# Redesigning an antibody against a bacterial diguanylate cyclase

The target, a bacterial diguanylate cyclase: MMSTGIWLAIGCWWRSRGLLRERTRQSDSVGRWGGEEFLVLCPQTGLSQAEIGAERIRDAVGGRDFGLGHRLSLSAGVAELRPDDTPDSLLQRADEALYRAKRSGRDRVCVAP

The starting antibody Fv, with VH and VL each numbered sequentially: VH: QVQLVQSGAEVKKPGSSVKVSCKASGGDFLLASISWVRQAPGQGLEWMGWISSLFVTTNYAQKFQGRVIITADESSNTAYMELNSLKSEDTAVYYCAKHYNMIIIFPGRTHTKGMDIWGQGTMVTVSS VL: DIVLTQTPLSLPVSLGDQASISCRSSQSLVFLFGITLLHWYLQKPGQSPKLLIYKVSNRASGVPDRFSGSGSGTDFTLKISRVEAEDLGVYFCSQADLRFRFTFGAGTKLELK

All structures and changes in binding described here were predicted by computation, and none was measured.

## Candidate 1: VL Q27D and L98S

VL Q27 only grazed target R21, while VL L98 lay against target L20 and made a backbone hydrogen bond to target W13. With both replaced, predicted binding improved over the starting design, and this candidate became the reference.

VL D27 still only grazed the arginine. VL S98 kept the backbone bond but left target L20, and VL F31 shifted from target R21 to W13. The leucine's bulk appeared dispensable, though neither replacement could be credited alone.

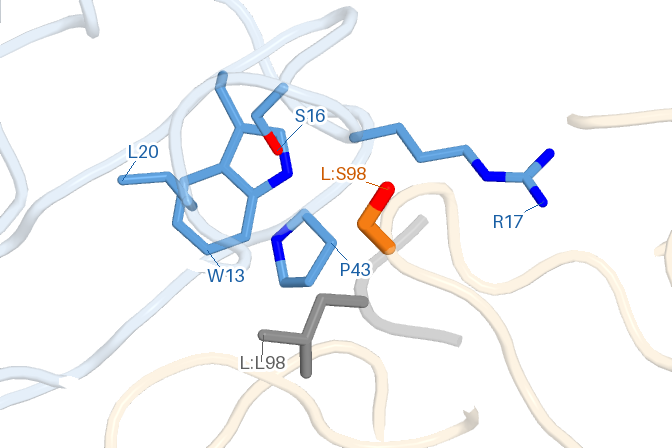
VL L98S, with the old side chain in gray, the new one in orange, and target W13, S16, R17, L20 and P43 in blue. Throughout, dashed lines are the polar contacts of just the one model drawn; the description keeps to bonds found in a majority of the models.

## Candidate 2: VH L54N

VH L54, in CDR-H2, rested on G53 and I57 of a target helix. Replacing it with asparagine made predicted affinity fall sharply, and the reference was kept.

The complex could not be modelled with confidence, so there were no reliable new contacts to inspect. Asparagine is close to leucine in size, which suggested that its polar amide was a poor match for this nonpolar patch.

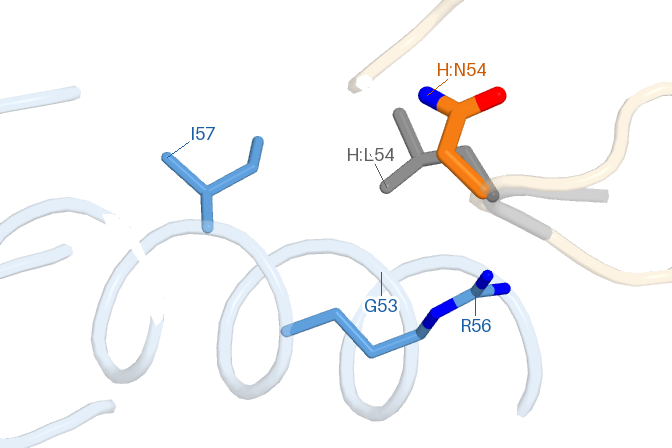
VH L54N beside target G53, R56 and I57.

## Candidate 3: VH L54T and VL R99Q

Threonine took the place of VH L54 over target G53 and I57, and glutamine replaced VL R99, which sat near the similarly charged target R15. Predicted binding was essentially unchanged, so neither was carried forward.

VH T54 only skimmed the helix, whereas VL Q99 hydrogen-bonded to target W13, Q44 and the backbone of W14. Relief of charge repulsion may have offset poorer packing, or threonine's methyl group may have preserved enough nonpolar character.

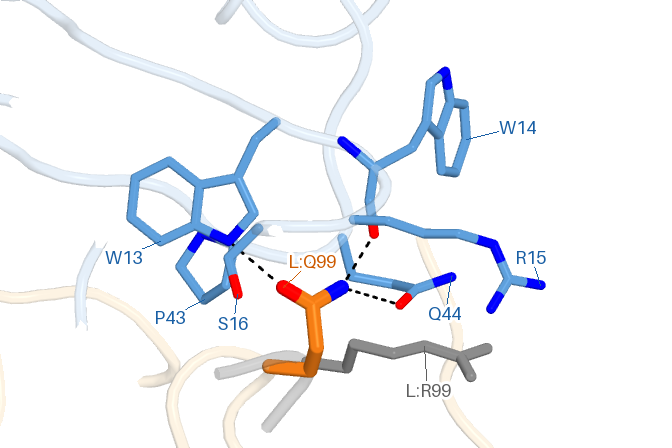
VL R99Q among target W13, W14, R15 and Q44.

## Candidate 4: VL L32I and R99S

VL L32, nestled against target L20, L41 and P87, became isoleucine, while VL R99, near target R15, became serine. The pair was predicted to be advantageous and entered the reference.

VL I32 kept the same neighbors and added a main-chain hydrogen bond with target L20. VL S99 made little contact, but VL S98 gained a hydrogen bond to target S16, and VH T57 met target W14. A better-seated CDR-L1, the removal of repulsion, or both could have been responsible.

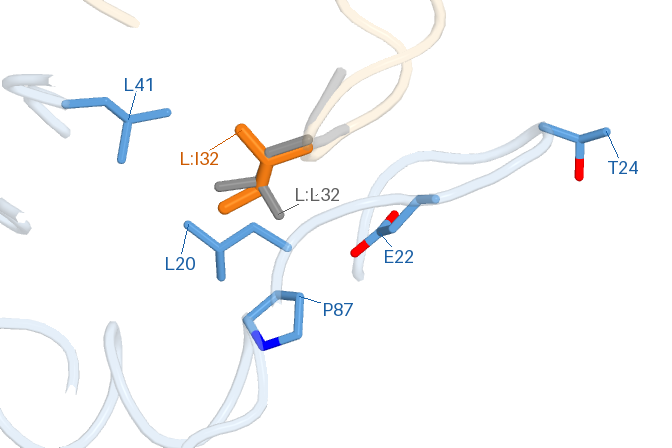
VL L32I with target L20, L41 and P87.

## Candidate 5: VH P107R

In CDR-H3, VH P107 leaned on target W33 and G34. Predicted affinity rose when arginine replaced it, and the reference was updated.

VH R107 formed a salt bridge with target E36 and main-chain hydrogen bonds with target G34 and G35. The replacement probably helped by bringing a positive charge to an acidic loop and by supplying the backbone NH that proline lacks.

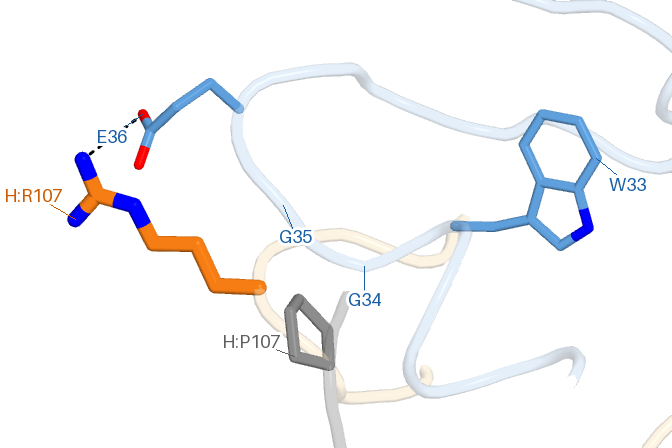
VH P107R alongside target W33, G34, G35 and E36.

## Candidate 6: VH I105P

VH I105 met L39, on a target strand, through both its side chain and a main-chain hydrogen bond. Proline here was predicted to destabilize the complex severely and was not kept.

VH P105 still touched target L39, along with V30, but the hydrogen bond vanished, as did the one between VH R107 and target G34. Proline cannot donate a backbone hydrogen bond, and nonpolar contact apparently could not make up for disrupted strand pairing.

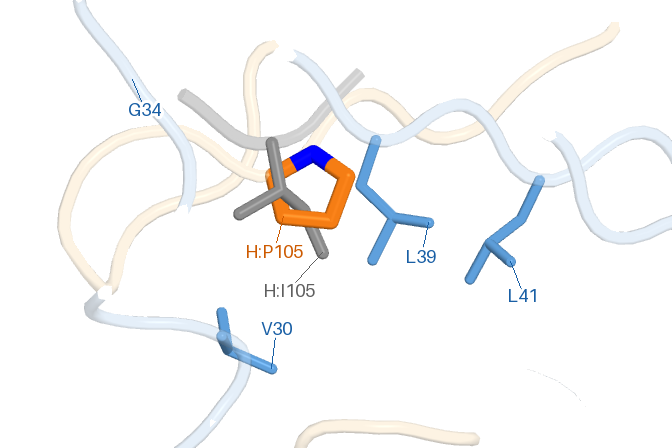
VH I105P with target V30, G34, L39 and L41.

## Candidate 7: VH V56G and VL D27Q

VH V56, which brushed target R56, became glycine, and VL D27, at the fringe of target R21, returned to glutamine. These replacements were predicted to be tolerated, with no clear gain, so the reference stayed.

Neither new residue held a lasting contact, and VL S28 lost its backbone hydrogen bond to target R21. Both positions seemed peripheral in this candidate.

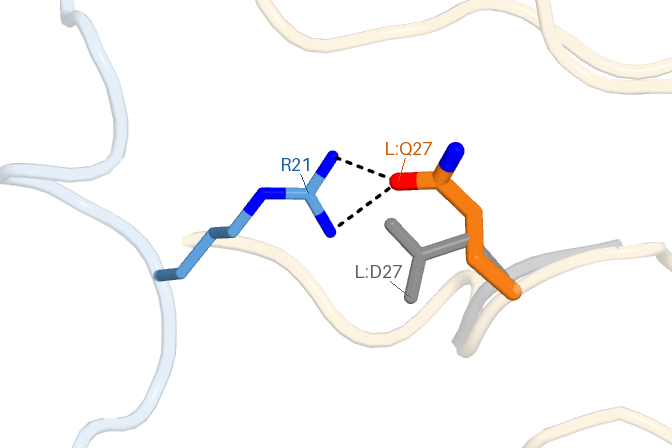
VL D27Q near target R21.

## Candidate 8: VH T112Y and VL D27Q

VL D27, still at the edge of target R21, again became glutamine, this time with tyrosine replacing VH T112, which had no consistent target partner. Predicted affinity increased, making this the new reference.

VL Q27 now hydrogen-bonded to target R21, while VH Y112 found no regular partner. The bond may have helped, but the same glutamine had brought no gain in candidate 7. An indirect effect of the tyrosine was possible, although the contacts did not reveal one.

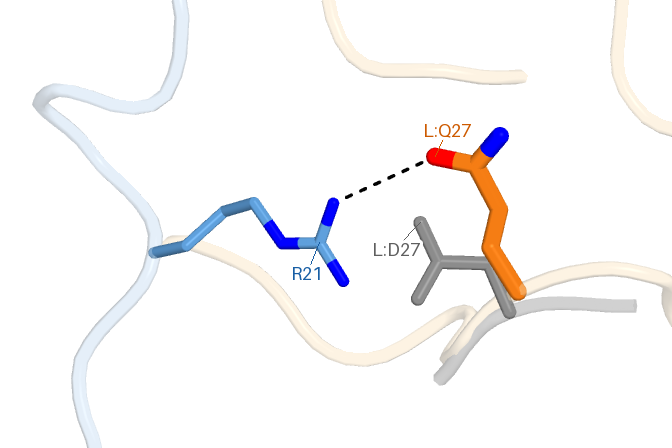
VL D27Q and target R21.

## Candidate 9: VL I32L

VL I32, which touched target L20, L41 and P87 and bonded to the backbone of L20, reverted to leucine. Predicted binding was about the same, and isoleucine stayed in the reference.

Leucine reproduced all those contacts, so the site seemed to accept either isomer. This hinted that VL R99S had mattered more in candidate 4, though the background had since changed.

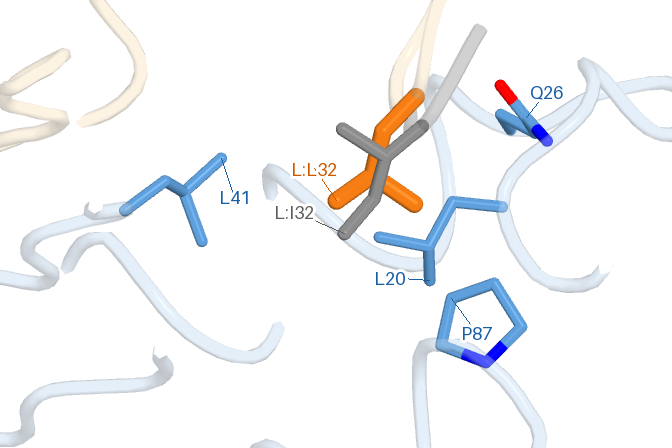
VL I32L with target L20, Q26, L41 and P87.

## Candidate 10: VH L30Y and VL S98G

VH L30 lay loosely beside target R56, I57 and A60, and VL S98 hydrogen-bonded to target W13 and S16. Replacing them with tyrosine and glycine left predicted affinity roughly level, and the reference stood.

VH Y30 settled against target A60. VL G98 kept the backbone bond to target W13 but lost the bond to S16. Elsewhere, the salt bridge from VH D28 to target R64 disappeared while another formed between VL D97 and target R21, so gains and losses may have cancelled.

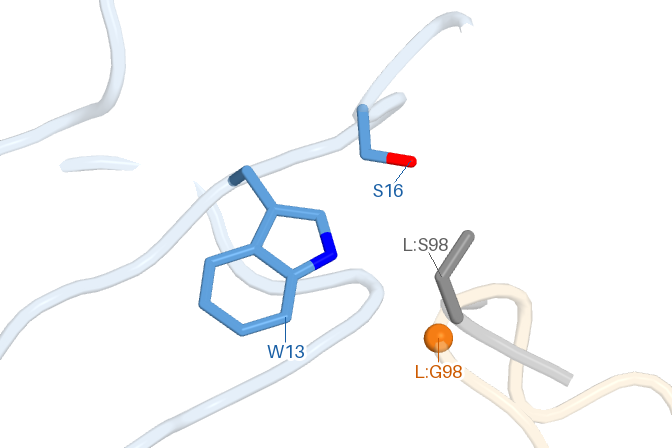
VL S98G beside target W13 and S16.

## Candidate 11: VH I103K and R107K

Lysine replaced both VH I103, which paired with the backbone of target L41, and VH R107, which engaged target G34 and E36. Predicted binding was greatly reduced, and both replacements were dropped.

VH K103 maintained the backbone pairing, but VH K107 lost its hydrogen bond and salt bridge. VL hydrogen bonds to target L20 and R21 also went. Positive charge alone may have been insufficient at VH 107, or a charge beside the nonpolar target L41 may have been costly.

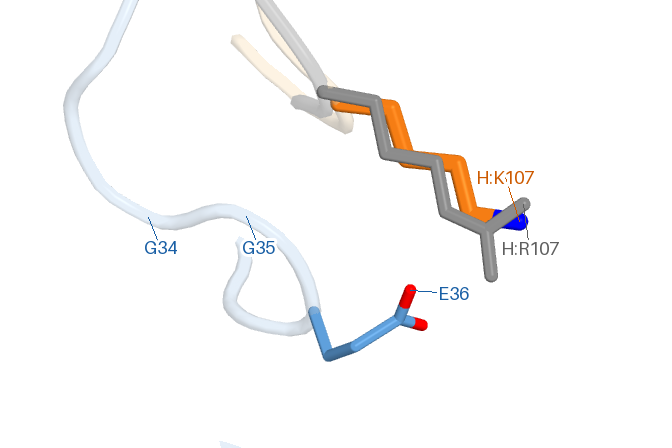
VH R107K with target G34, G35 and E36.

## Candidate 12: VH I105P and VL I32V

Proline replaced VH I105, which touched target V30 and paired with L39, and valine replaced VL I32 against target L20, L41 and P87. Predicted affinity fell steeply, leaving the reference in place.

The main-chain bonds to target L39 and G34 were lost, as in candidate 6, so proline was probably the main cause. The shorter VL V32 also stopped reaching target L41, at a cost that could not be separated.

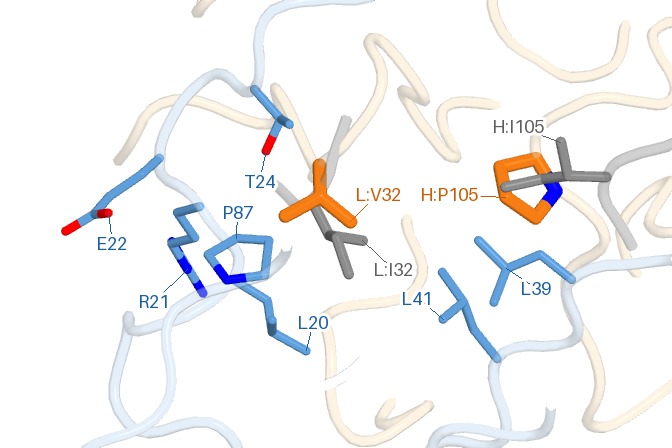
VL I32V and VH I105P with target L20, L39, L41 and P87.

## Candidate 13: VH F55L and F106I

VH F55 spanned target C42, T45, Q49, A50 and G53, while VH F106 covered target E36, E37 and F38. Exchanging these rings for leucine and isoleucine was predicted to be damaging, and the phenylalanines were retained.

VH L55 held only target T45, and VH I106 only target F38. Neighboring VH R107 lost its links to target G34 and E36. The smaller side chains likely could not cover these broad surfaces, though each one's share of the loss was unclear.

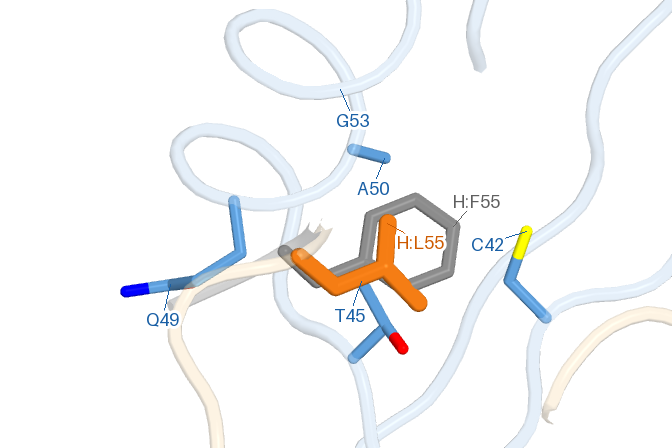
VH F55L among target C42, T45, Q49, A50 and G53.

## Candidate 14: VH L30Y

Tyrosine was now tried alone at VH L30, on the margin of target R56, I57 and A60. Predicted binding was effectively unchanged, and the reference remained.

VH Y30 again met target A60, but VH L31 lost target I57, and backbone bonds to target R56 and G34 disappeared. The larger ring seemed merely to trade old contacts for new.

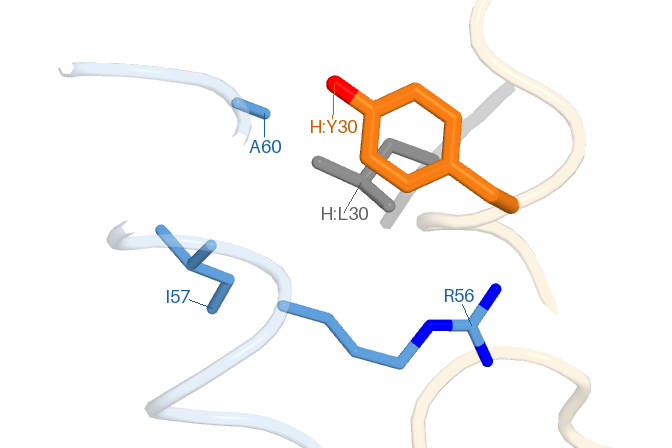
VH L30Y next to target R56, I57 and A60.

## Candidate 15: VH L54D and G108L

Aspartate replaced VH L54, which covered target G53 and I57 and made a backbone hydrogen bond to R56. Leucine replaced VH G108, in faint contact with target V30, G31 and G34. A large decrease in predicted affinity followed, and the candidate was set aside.

VH D54 merely brushed target Q49, VH L108 had no stable partner, and VH F55 came away from target C42, T45 and Q49. A charge on the nonpolar patch plausibly displaced CDR-H2, although losing glycine's flexibility may also have hurt.

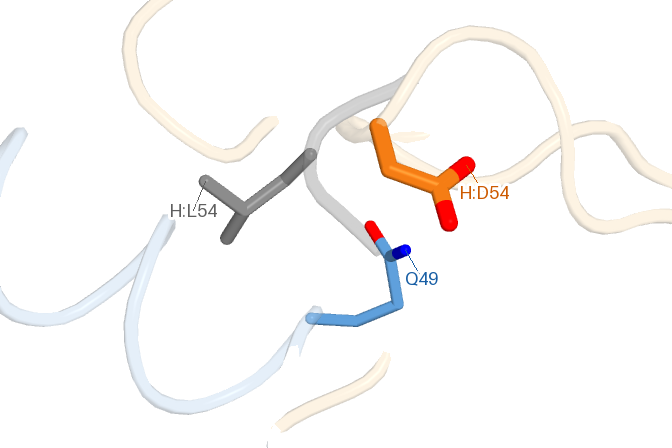
VH L54D near target Q49, with the old binder laid onto the new pose.

## Candidate 16: VH R109M and VL F33L

VH R109, which scarcely reached target V30, became methionine, and VL F33, lying against target S29, V30 and L91, became leucine. The pair was predicted to be tolerated but did not displace the reference.

VH M109 made no persistent contact. VL L33 kept target L91, picked up W33 and formed a backbone hydrogen bond to target E22. This region seemed able to accommodate a different hydrophobic shape.

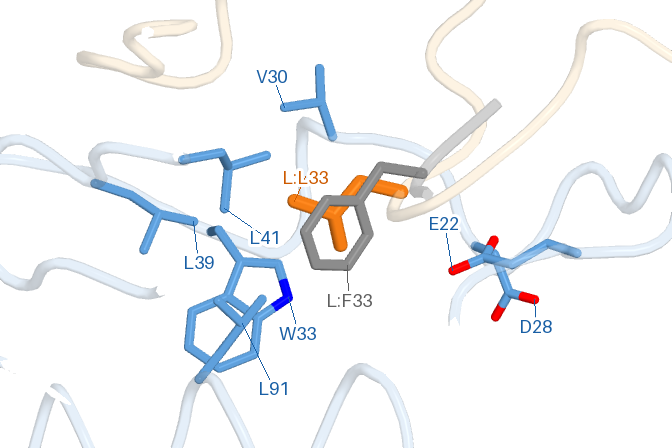
VL F33L with target E22, V30, W33 and L91.

## Candidate 17: VH L31I and L54D

Isoleucine replaced VH L31, which rested on target I57, and aspartate again replaced VH L54 beside target G53, R56 and I57. The combination was predicted to destabilize the complex and was not adopted.

VH I31 preserved its contact, while VH D54 only grazed target Q49, and VH F55 again lost target C42, T45 and Q49. The repeat of this pattern with a different accompanying replacement pointed to aspartate as the likely cause.

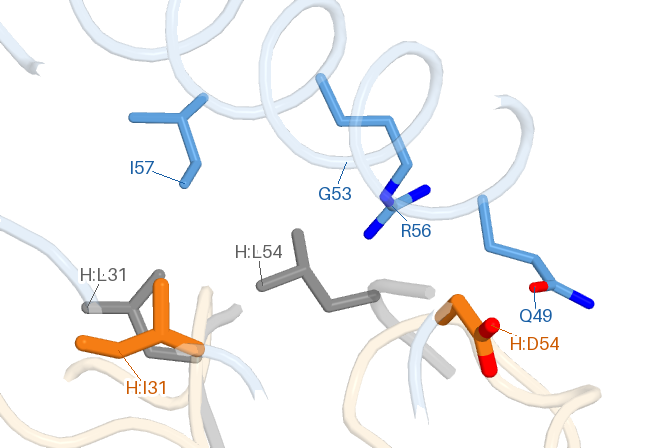
VH L54D and L31I with target Q49, G53, R56 and I57.

## The final design

Candidate 8 was the best overall, with predicted binding greatly improved over the start. It carried VH P107R and T112Y together with VL L32I, L98S and R99S, while VL 27 had returned to its original glutamine. Its interface was modelled with confidence.

Final sequence: VH: QVQLVQSGAEVKKPGSSVKVSCKASGGDFLLASISWVRQAPGQGLEWMGWISSLFVTTNYAQKFQGRVIITADESSNTAYMELNSLKSEDTAVYYCAKHYNMIIIFRGRTHYKGMDIWGQGTMVTVSS VL: DIVLTQTPLSLPVSLGDQASISCRSSQSLVFIFGITLLHWYLQKPGQSPKLLIYKVSNRASGVPDRFSGSGSGTDFTLKISRVEAEDLGVYFCSQADSSFRFTFGAGTKLELK

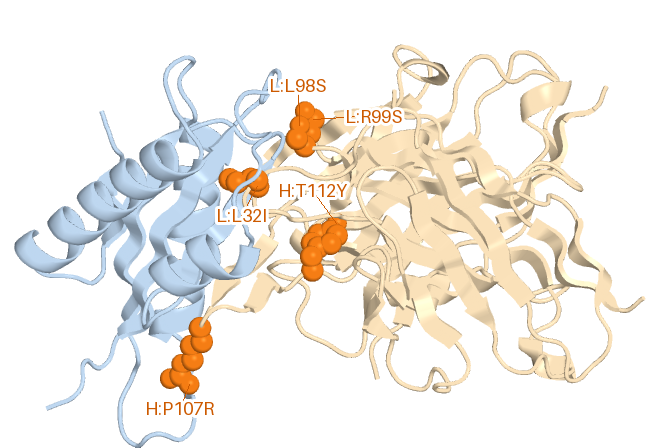
The whole final complex, with the target in pale blue, the binder in pale orange, and side chains that differ from the start as orange spheres.

## What this target wants from a binder

The predictions favored a CDR-H3 that paired with the target strand, VH I103 and I105 bonding through their backbones to target L41 and L39. Just beyond, they favored phenylalanine at VH 106 over target E36 to F38, and arginine at VH 107 reaching target E36. That arginine was the only replacement to raise predicted affinity on its own.

In CDR-H2, the preference was for nonpolar coverage: leucine at VH 54 against target G53 and I57, and probably an aromatic ring at VH 55 between target C42 and the helix. Acidic VH D28 and E74 formed salt bridges with target R64 and R56, though neither was ever replaced.

VL was more permissive. The models accepted leucine or isoleucine at VL 32 and phenylalanine or leucine at VL 33, and small, uncharged residues suited VL 98 and 99.

The predictions argued most clearly against proline at VH 105 and asparagine or aspartate at VH 54. They also disfavored lysines at VH 103 and 107 together, the joint loss of the rings at VH 55 and 106 and, more tentatively, a positive charge at VL 99 beside target R15.